An arginine projected from one of the target's helices at the edge of the binding site, its positive charge bordering a stretch of hydrophobic side chains. The target was a DUF721 domain-containing protein from Bacteroidales, and its partner was a helical minibinder of 89 residues. All structures and changes in binding described here were computed, with nothing measured at the bench.

Target sequence: MSRIERKQAISIGDALKEMFKRSKASATHNTRRIFMAWDEASGAREFTIKKYFRAGVLYITVKSSVLATQLNMQKTWLLEKINTILSDDPLFIKDDANVGFVNELRIK

Starting binder sequence: SLLPLNVVKKILEKFAKMIAKIFRKEKKKRKGVEITDKDIDEYLKMIGKEVKKTFKEVEKEYGPLGISDKELKMIAELLVDFLIHLLAQ

Computed backbone of the complex, before any changes:
């Protein structure tokens, strides 16, 4: 059968996501979505000094040990909230096995 | 919005040229300085304007494309992330 079915249109967003997967830009992009999800879930953007994501682990450094203790008390809820935000995020790339959801949250 | 593949290809070529130009200028300017949230906000404003300009140019050739402001913003966010990726290499 010929390529008759290939006349389907595509969105620019989908084309860019495909380019990201081919150029290995998905990790940079998804890491930024993860950092934004932390800001939304925690409400602690103003108190977050450093964010780092590697191998499924989101590392957060905050301004005070008191805040770190408070956030760690809510760690399970924060992790679930972050991944819910990412699941609902139309820009988060879900079909690249090299870049996925947050598996673990470490706050100091 | 869904667009024919030939129109999408034209738009992506224009985006690639825009991003390459910005990358060359920013690579020289930055001199290894880490990208901040303020830098990202500035990139989003600049690239958002260029995305709108690009669609206006393409619409002159192909007619209205039906691209929403929400879609334009999404596209700008994706292009900023691509620029950040290139700068981090």
């Amino acid at each position: 059968m010929s390529r008759i079915e290939r006349k389907q249109a595509i969105s620019i967003g989908d084309a860019l996501k495909e380019m990201f997967k081919r150029s290995k830009a998905s990790a940079t992009h998804n890491t930024r979505r993860i950092f934004m999800a932390w800001d939304e879930a925690s409400g602690a953007r103003e108190f977050t000094i450093k964010k780092y994501f590697r191998a499924g682990v989101l590392y957060i450094t905050v301004k005070s040990s008191v805040l770190a203790t408070q956030l760690n008390m809510q760690k399970t809820w924060l992790l679930e909230k972050i991944n819910t935000i990412l699941s609902d995020d139309p820009l988060f790339i879900k079909d690249d096995a090299n870049v996925g959801f947050v598996n673990e949250l470490r706050i100091k | 919005s869904l667009l024919p593949l030939n129109v999408v290809k034209k738009i992506l070529e224009k985006f690639a040229k825009m991003i390459a130009k910005i990358f060359r200028k920013e690579k020289k300017k930055r001199k290894g300085v880490e990208i901040t949230d303020k830098d990202i906000d500035e990139y989003l404003k600049m690239i958002g304007k260029e995305v709108k300009k690009t669609f206006k140019e393409v619409e002159k050739e192909y007619g209205p494309l039906g691209i929403s402001d929400k879609e334009l913003k999404m596209i700008a966010e994706l292009l900023v992330d691509f620029l950040i990726h290139l700068l981090a290499q």

In the starting model, the binder's opening loop formed a backbone hydrogen bond with target Ile10, and its first helix covered target Ile10, Ile12 and Leu16. Its third helix ran past target Leu16 and Phe20 to a more polar region containing Thr28, His29 and that arginine, Arg32. Each variant was made from the best design so far and compared with it.

The first substitution was leucine 79 to glutamate, in the binder's third helix, where the leucine had rested against target Leu16. Predicted affinity rose, and Glu79 was carried forward. The glutamate still touched Leu16. Its methylene groups probably supplied enough nonpolar contact while its charged tip suited the nearby solvent, although the contacts alone did not explain the gain.

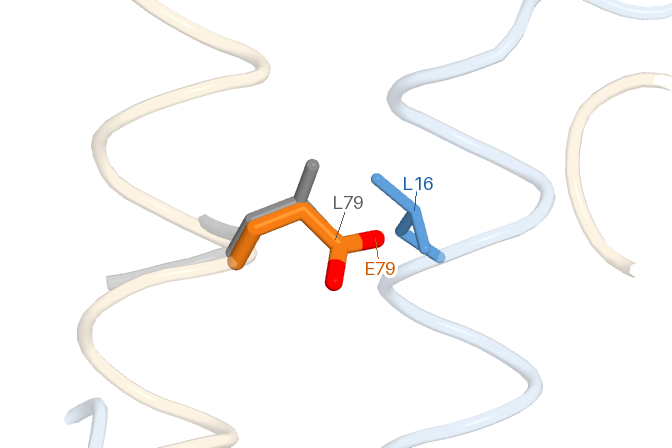
Leucine 79 to glutamate beside target Leu16, with the old side chain in gray, the new one in orange and target residues in blue. The close-ups each come from a single predicted structure, whose polar contacts are dashed; the text counts only contacts that most of the models share.

At the same position, glutamate 79 to valine replaced the side chain lying on target Leu16 with a short, branched one. This was expected to reduce affinity, so glutamate stayed. Valine hardly reached Leu16, which suggested that it was too short. Elsewhere, binder Asp41 gained a salt bridge to target Arg45, and binder Asp81 took over from Ile84 in packing against target Arg32.

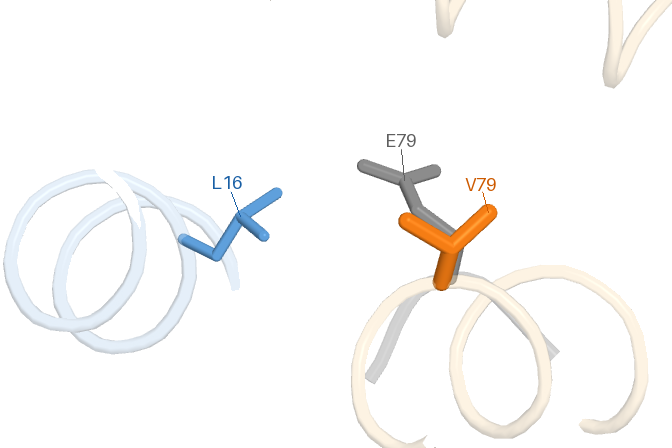
Glutamate 79 to valine, shown with target Leu16.

Aspartate 81 to serine altered a third-helix residue that had hydrogen-bonded to target His29 and formed a salt bridge with target Arg32. Predicted affinity rose, and Ser81 joined Glu79 in the best design so far. Serine hydrogen-bonded to both residues and also touched target Phe20. Binder Glu77 gained a backbone hydrogen bond to Arg32, and binder Asp37 and Asp41 paired with target Lys51 and Arg45, respectively, while binder Ile40 left Arg32 and binder Phe82 left target Met19. The smaller side chain may have let the helix settle more snugly, repaying the lost salt bridge.

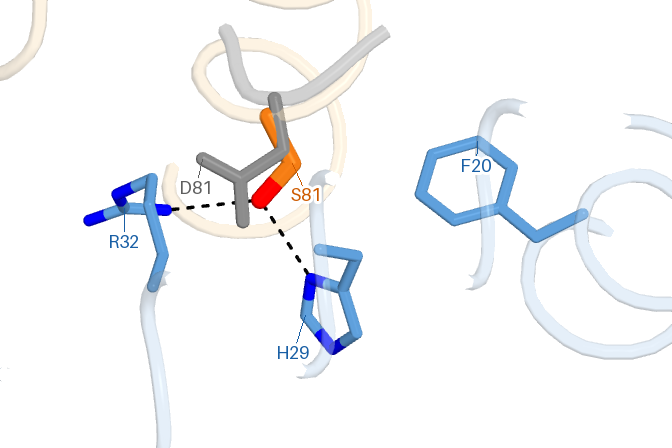
Aspartate 81 to serine among target Phe20, His29 and Arg32.

The next variant combined isoleucine 75 to valine with valine 80 to alanine, both in the third helix. Ile75 had packed against target Ile12, whereas Val80 had only grazed target Arg32. Predicted affinity fell sharply, and neither was kept. Val75 touched target Ile12 and Leu16, Ala80 made no lasting contact, and binder Phe55 came away from Ile12. Trimming both side chains may have loosened the packing around the helix, but their effects could not be separated.

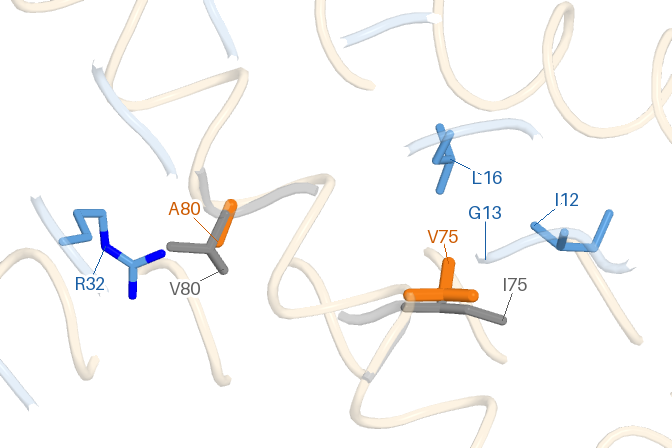
Isoleucine 75 to valine and valine 80 to alanine, with target Ile12, Gly13, Leu16 and Arg32.

Phenylalanine 82 to tyrosine added a hydroxyl to a third-helix ring that leaned on target Phe20. Predicted affinity was about the same, and Phe82 remained. Tyrosine kept that contact, so the hydroxyl appeared to be tolerated without contributing anything.

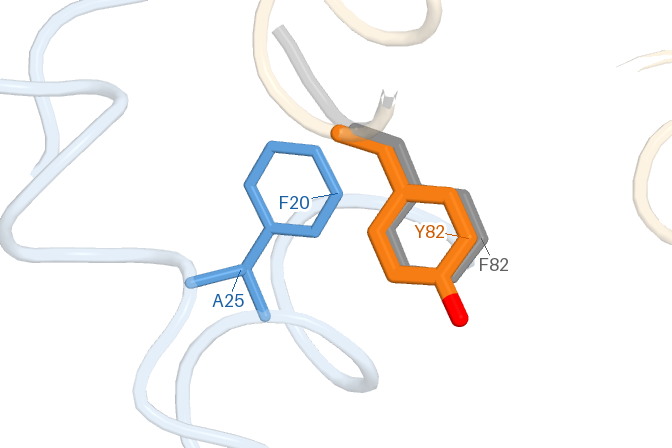
Phenylalanine 82 to tyrosine near target Phe20 and Ala25.

Leucine 44 to proline came together with glutamate 77 to aspartate. Leu44, in the second helix, had no stable contact with the target. Glu77, in the third, formed salt bridges with target Arg32 and Arg33, made a backbone hydrogen bond to Arg32 and touched target Leu91. The pair was expected to reduce affinity and was dropped. Asp77 preserved all those interactions, but binder Asp37 lost its salt bridge to target Lys51. Proline lacks the amide hydrogen that helical bonding requires and may have distorted the second helix, though a cost from the shorter acid remained possible.

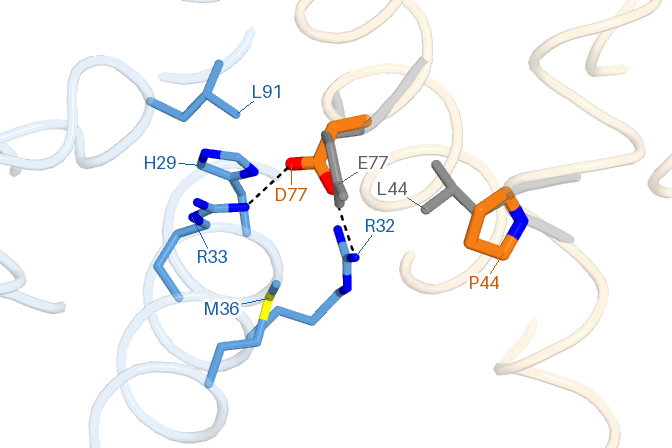
Glutamate 77 to aspartate and leucine 44 to proline, with target His29, Arg32, Arg33, Met36 and Leu91.

Glutamate 79 to tryptophan put a large aromatic group where the acid had met target Leu16. A large fall in predicted affinity followed, and Glu79 stayed. Tryptophan reached target Leu16 and Met19, and binder Phe82 picked up target Ala25, but binder Leu78 lost target Gly13. The bulky ring may have wedged the helix out of its close fit, in which case the added contacts were a poor trade.

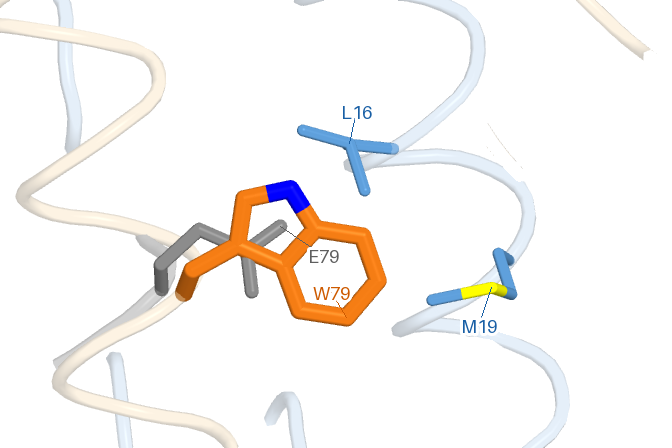
Glutamate 79 to tryptophan beside target Leu16 and Met19.

Serine 1 to glycine and histidine 85 to glutamine changed opposite ends of the binder. Ser1 had brushed target Ile10 and Ser11, while His85, late in the third helix, lay against target Lys24, Ala25 and Thr28 and hydrogen-bonded to the threonine. Predicted affinity fell steeply, and both were discarded. The new residues made the same contacts as the old, leaving no evident cause. Loss of the flat histidine ring was one possibility, and a more flexible chain end was another.

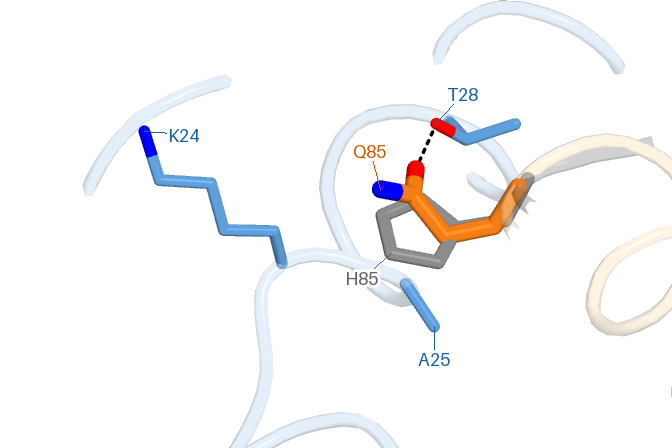
Histidine 85 to glutamine, shown with target Lys24, Ala25 and Thr28.

In the first helix, leucine 5 to phenylalanine enlarged a residue that touched target Gln8 and Ile10 and shared a backbone hydrogen bond with Gln8. This left predicted affinity essentially unchanged, and Leu5 was retained. Phenylalanine stopped packing against Gln8 but kept the Ile10 contact and the hydrogen bond. A bond between backbones needs no particular side chain, which may explain the tolerance.

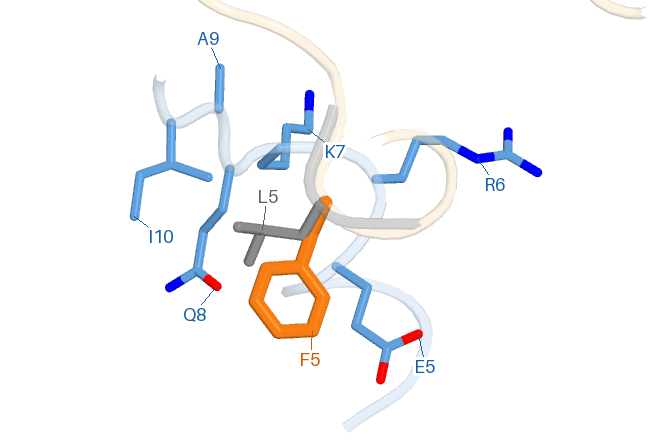
Leucine 5 to phenylalanine along the target segment from Glu5 to Ile10.

Glutamate 79 to leucine restored the original neighbor of target Leu16, this time with Ser81 present in the binder. Predicted affinity fell, so Glu79 was kept. Leucine contacted Leu16 just as glutamate had, and binder Leu5 gained a contact with target Lys7. Glutamate had now outperformed leucine, valine and tryptophan, suggesting that its polarity or charge mattered beyond simple fit.

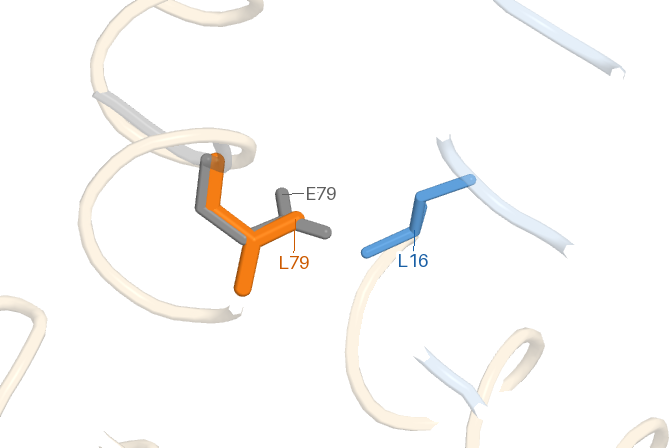
Glutamate 79 to leucine next to target Leu16.

Leucine 12 to isoleucine moved the branch point of a side chain in the binder's first helix that rested on target Leu16. Predicted affinity held steady, and the substitution was not adopted. The isoleucine touched target Leu16 and Met19, while binder Glu79 lost touch with Leu16, so the gain and loss may have cancelled.

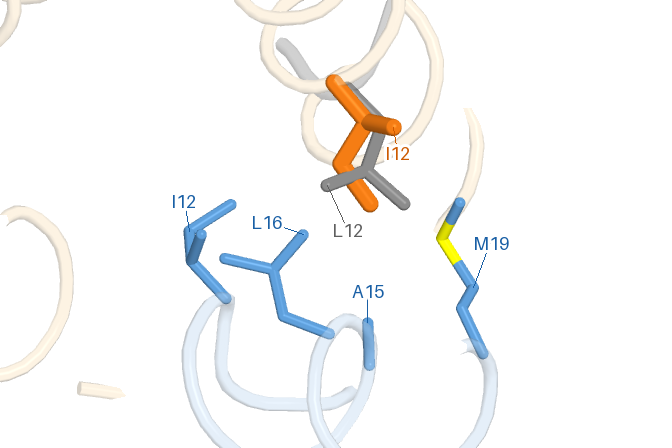
Binder leucine 12 to isoleucine among target Ile12, Ala15, Leu16 and Met19.

Another variant paired methionine 74 to aspartate with histidine 85 to phenylalanine, both in the third helix. Met74 had touched Pro90 and Leu91 in a target loop, and His85 had covered target Lys24, Ala25 and Thr28, with a hydrogen bond to Thr28. Together they were expected to enhance affinity, and both entered the best design so far. Asp74 kept only the Leu91 contact, while Phe85 covered the same patch as histidine without the hydrogen bond. A nonpolar ring plausibly suited the methyl groups of alanine and threonine and the hydrocarbon stem of lysine, but neither substitution could be credited alone.

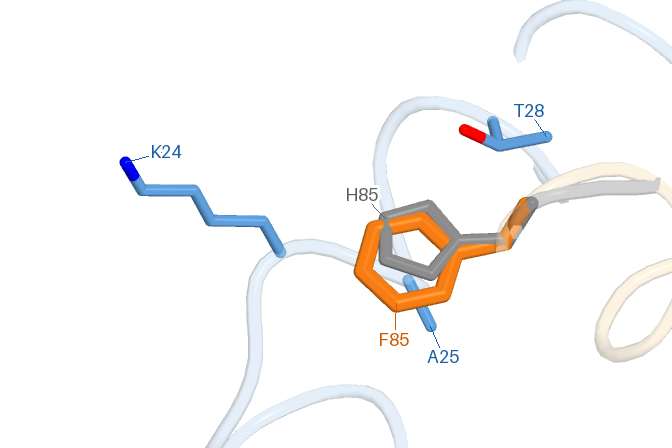
Histidine 85 to phenylalanine beside target Lys24, Ala25 and Thr28.

Phenylalanine 85 to isoleucine then exchanged the ring over target Lys24, Ala25 and Thr28 for an aliphatic side chain. Predicted affinity fell greatly, and Phe85 stayed. Isoleucine missed Lys24. The changes also spread along the helix, as binder Glu77 and Ser81 lost their hydrogen bonds to target Arg32 and binder Leu78 lost target His29. Hydrophobicity alone seemed insufficient, and branching close to the backbone may have shifted the helix.

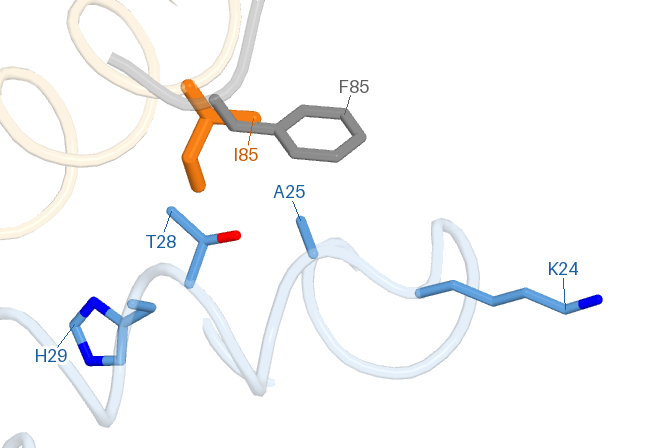
Phenylalanine 85 to isoleucine, with target Lys24, Ala25, Thr28 and His29.

Phenylalanine 85 to tyrosine placed a hydroxyl on the ring covering that same patch. There was no appreciable change in predicted affinity, and phenylalanine was retained. Tyrosine touched target Lys24, Ala25 and Thr28 as well, consistent with the aromatic face being the useful feature.

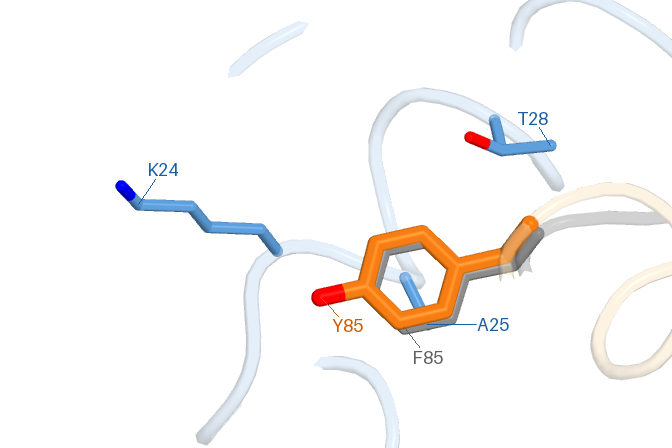
Phenylalanine 85 to tyrosine near target Lys24, Ala25 and Thr28.

Isoleucine 11 to proline was combined with leucine 78 to lysine. Ile11, in the first helix, had contacted target Ile12, and Leu78, in the third, had sat among target Gly13, Leu16, Phe20, His29 and Leu91. This variant was expected to reduce affinity severely and was set aside. The binder could not be placed reliably on the target, so its new contacts were unknown. A charge in a largely nonpolar pocket, a proline within a helix, or both could have been responsible.

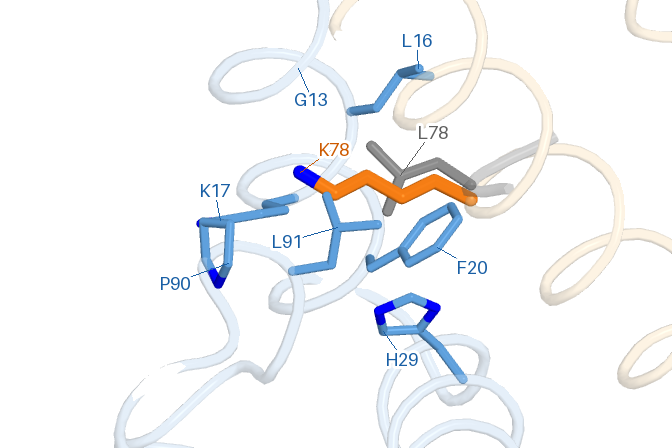
Leucine 78 to lysine, overlaid on the earlier design's pose, with target Gly13, Leu16, Phe20, His29 and Leu91.

The same positions, facing target Ile12 and the pocket beside target Phe20, next received isoleucine 11 to leucine and leucine 78 to alanine. Predicted affinity fell, and neither was carried forward. Leu11 still met Ile12, but Ala78 reached only Phe20. Other contacts rearranged: binder Asp74 gained a salt bridge to target Arg33, for example, while binder Val8 lost target Ile12 and binder Asp37 lost target Lys51. An underfilled pocket was the likeliest cause, although the alanine was not tested alone.

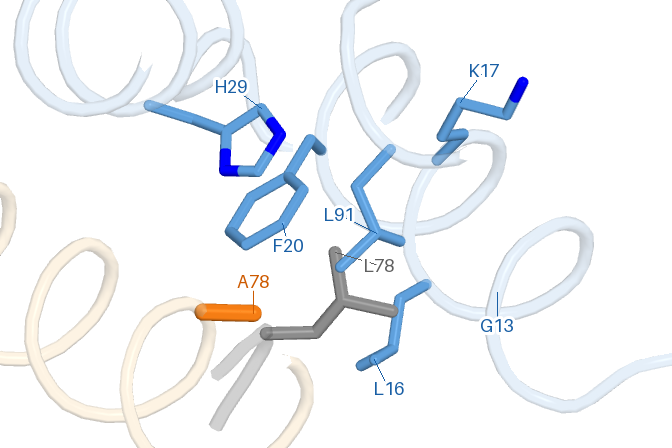
Leucine 78 to alanine among target Gly13, Leu16, Lys17, Phe20, His29 and Leu91.

Aspartate 37 to methionine accompanied phenylalanine 82 to methionine. Asp37, in the second helix, had formed salt bridges with target Arg45 and Lys51 while lying near the like-charged target Asp39, and Phe82 had rested on target Phe20. The combination was expected to reduce affinity and was not kept. Met37 only skimmed Arg45 and Lys51, and Met82 touched target Phe20 and Ala25. Losing the salt bridges may have outweighed any relief of repulsion, and losing the ring may also have counted.

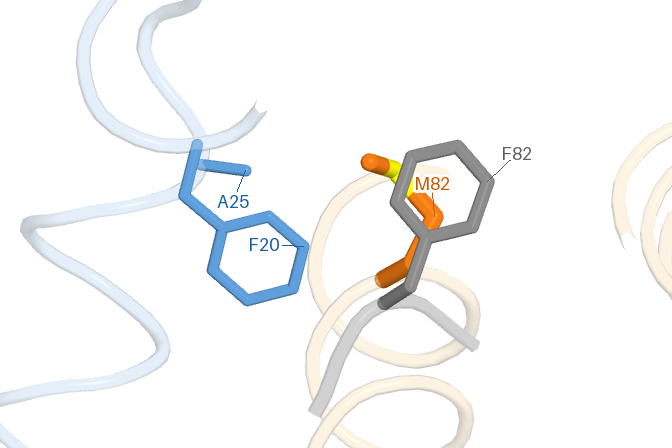
Phenylalanine 82 to methionine beside target Phe20 and Ala25.

Phenylalanine 85 to serine put a small polar residue where the ring had covered target Lys24, Ala25 and Thr28. Predicted affinity fell, leaving Phe85 in place. Serine kept Ala25 and Thr28 but, like isoleucine, missed Lys24. Its penalty was the milder of the two, suggesting that leaving space here cost less than filling it with an awkward shape.

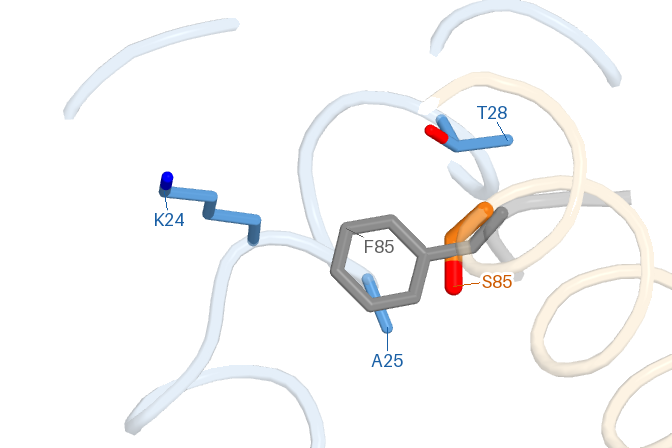
Phenylalanine 85 to serine, shown with target Lys24, Ala25 and Thr28.

The best design overall carried methionine 74 to aspartate, leucine 79 to glutamate, aspartate 81 to serine and histidine 85 to phenylalanine, all in the third helix. Its predicted affinity was far above that of the starting design, and its interface was modelled with confidence.

Final binder sequence: SLLPLNVVKKILEKFAKMIAKIFRKEKKKRKGVEITDKDIDEYLKMIGKEVKKTFKEVEKEYGPLGISDKELKDIAELEVSFLIFLLAQ

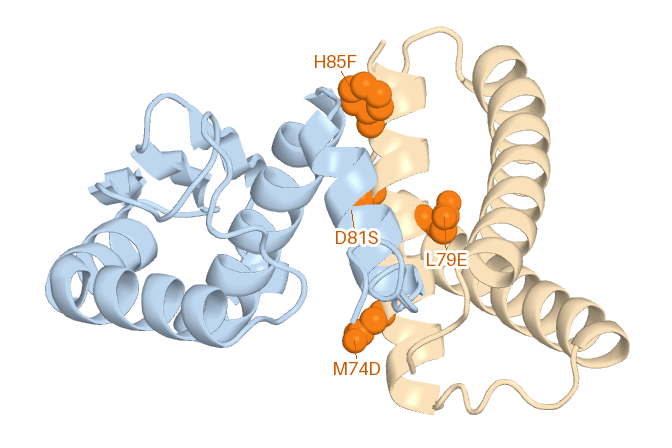
The whole final complex, with the target in pale blue, the binder in pale orange and the side chains that differ from the start as orange spheres.

The predictions favored a binder that laid a helix along the target's hydrophobic stretch. At its center, binder Leu78 filled the pocket around target Leu16, Phe20 and Leu91. Phenylalanine or tyrosine served at binder position 82, against target Phe20, and at position 85, over target Lys24, Ala25 and Thr28. A small hydrogen-bonding serine at 81 suited target His29 and Arg32 better than aspartate did, and glutamate at 79 was preferred to every hydrophobic residue tried there. Aspartate was acceptable at 74, but its own contribution was unresolved.

Around this core, the favored design kept acids facing the target's basic residues, with binder Glu77 at target Arg32 and Arg33, and binder Asp37 and Asp41 at the patch formed by target Arg45 and Lys51. Nonpolar binder residues at positions 2, 3, 8, 11, 12, 55 and 75 covered target Ile10, Ile12 and Leu16, and the hydrophobic exchanges at binder positions 5 and 12 were tolerated. The clearest things to avoid were tryptophan at 79 and isoleucine or, less severely, serine at 85. On the weaker evidence of paired substitutions, the predictions also disfavored a charged or tiny residue at 78, smaller side chains at 75 and 80, glutamine at 85, methionines at 37 and 82, and prolines within the helices.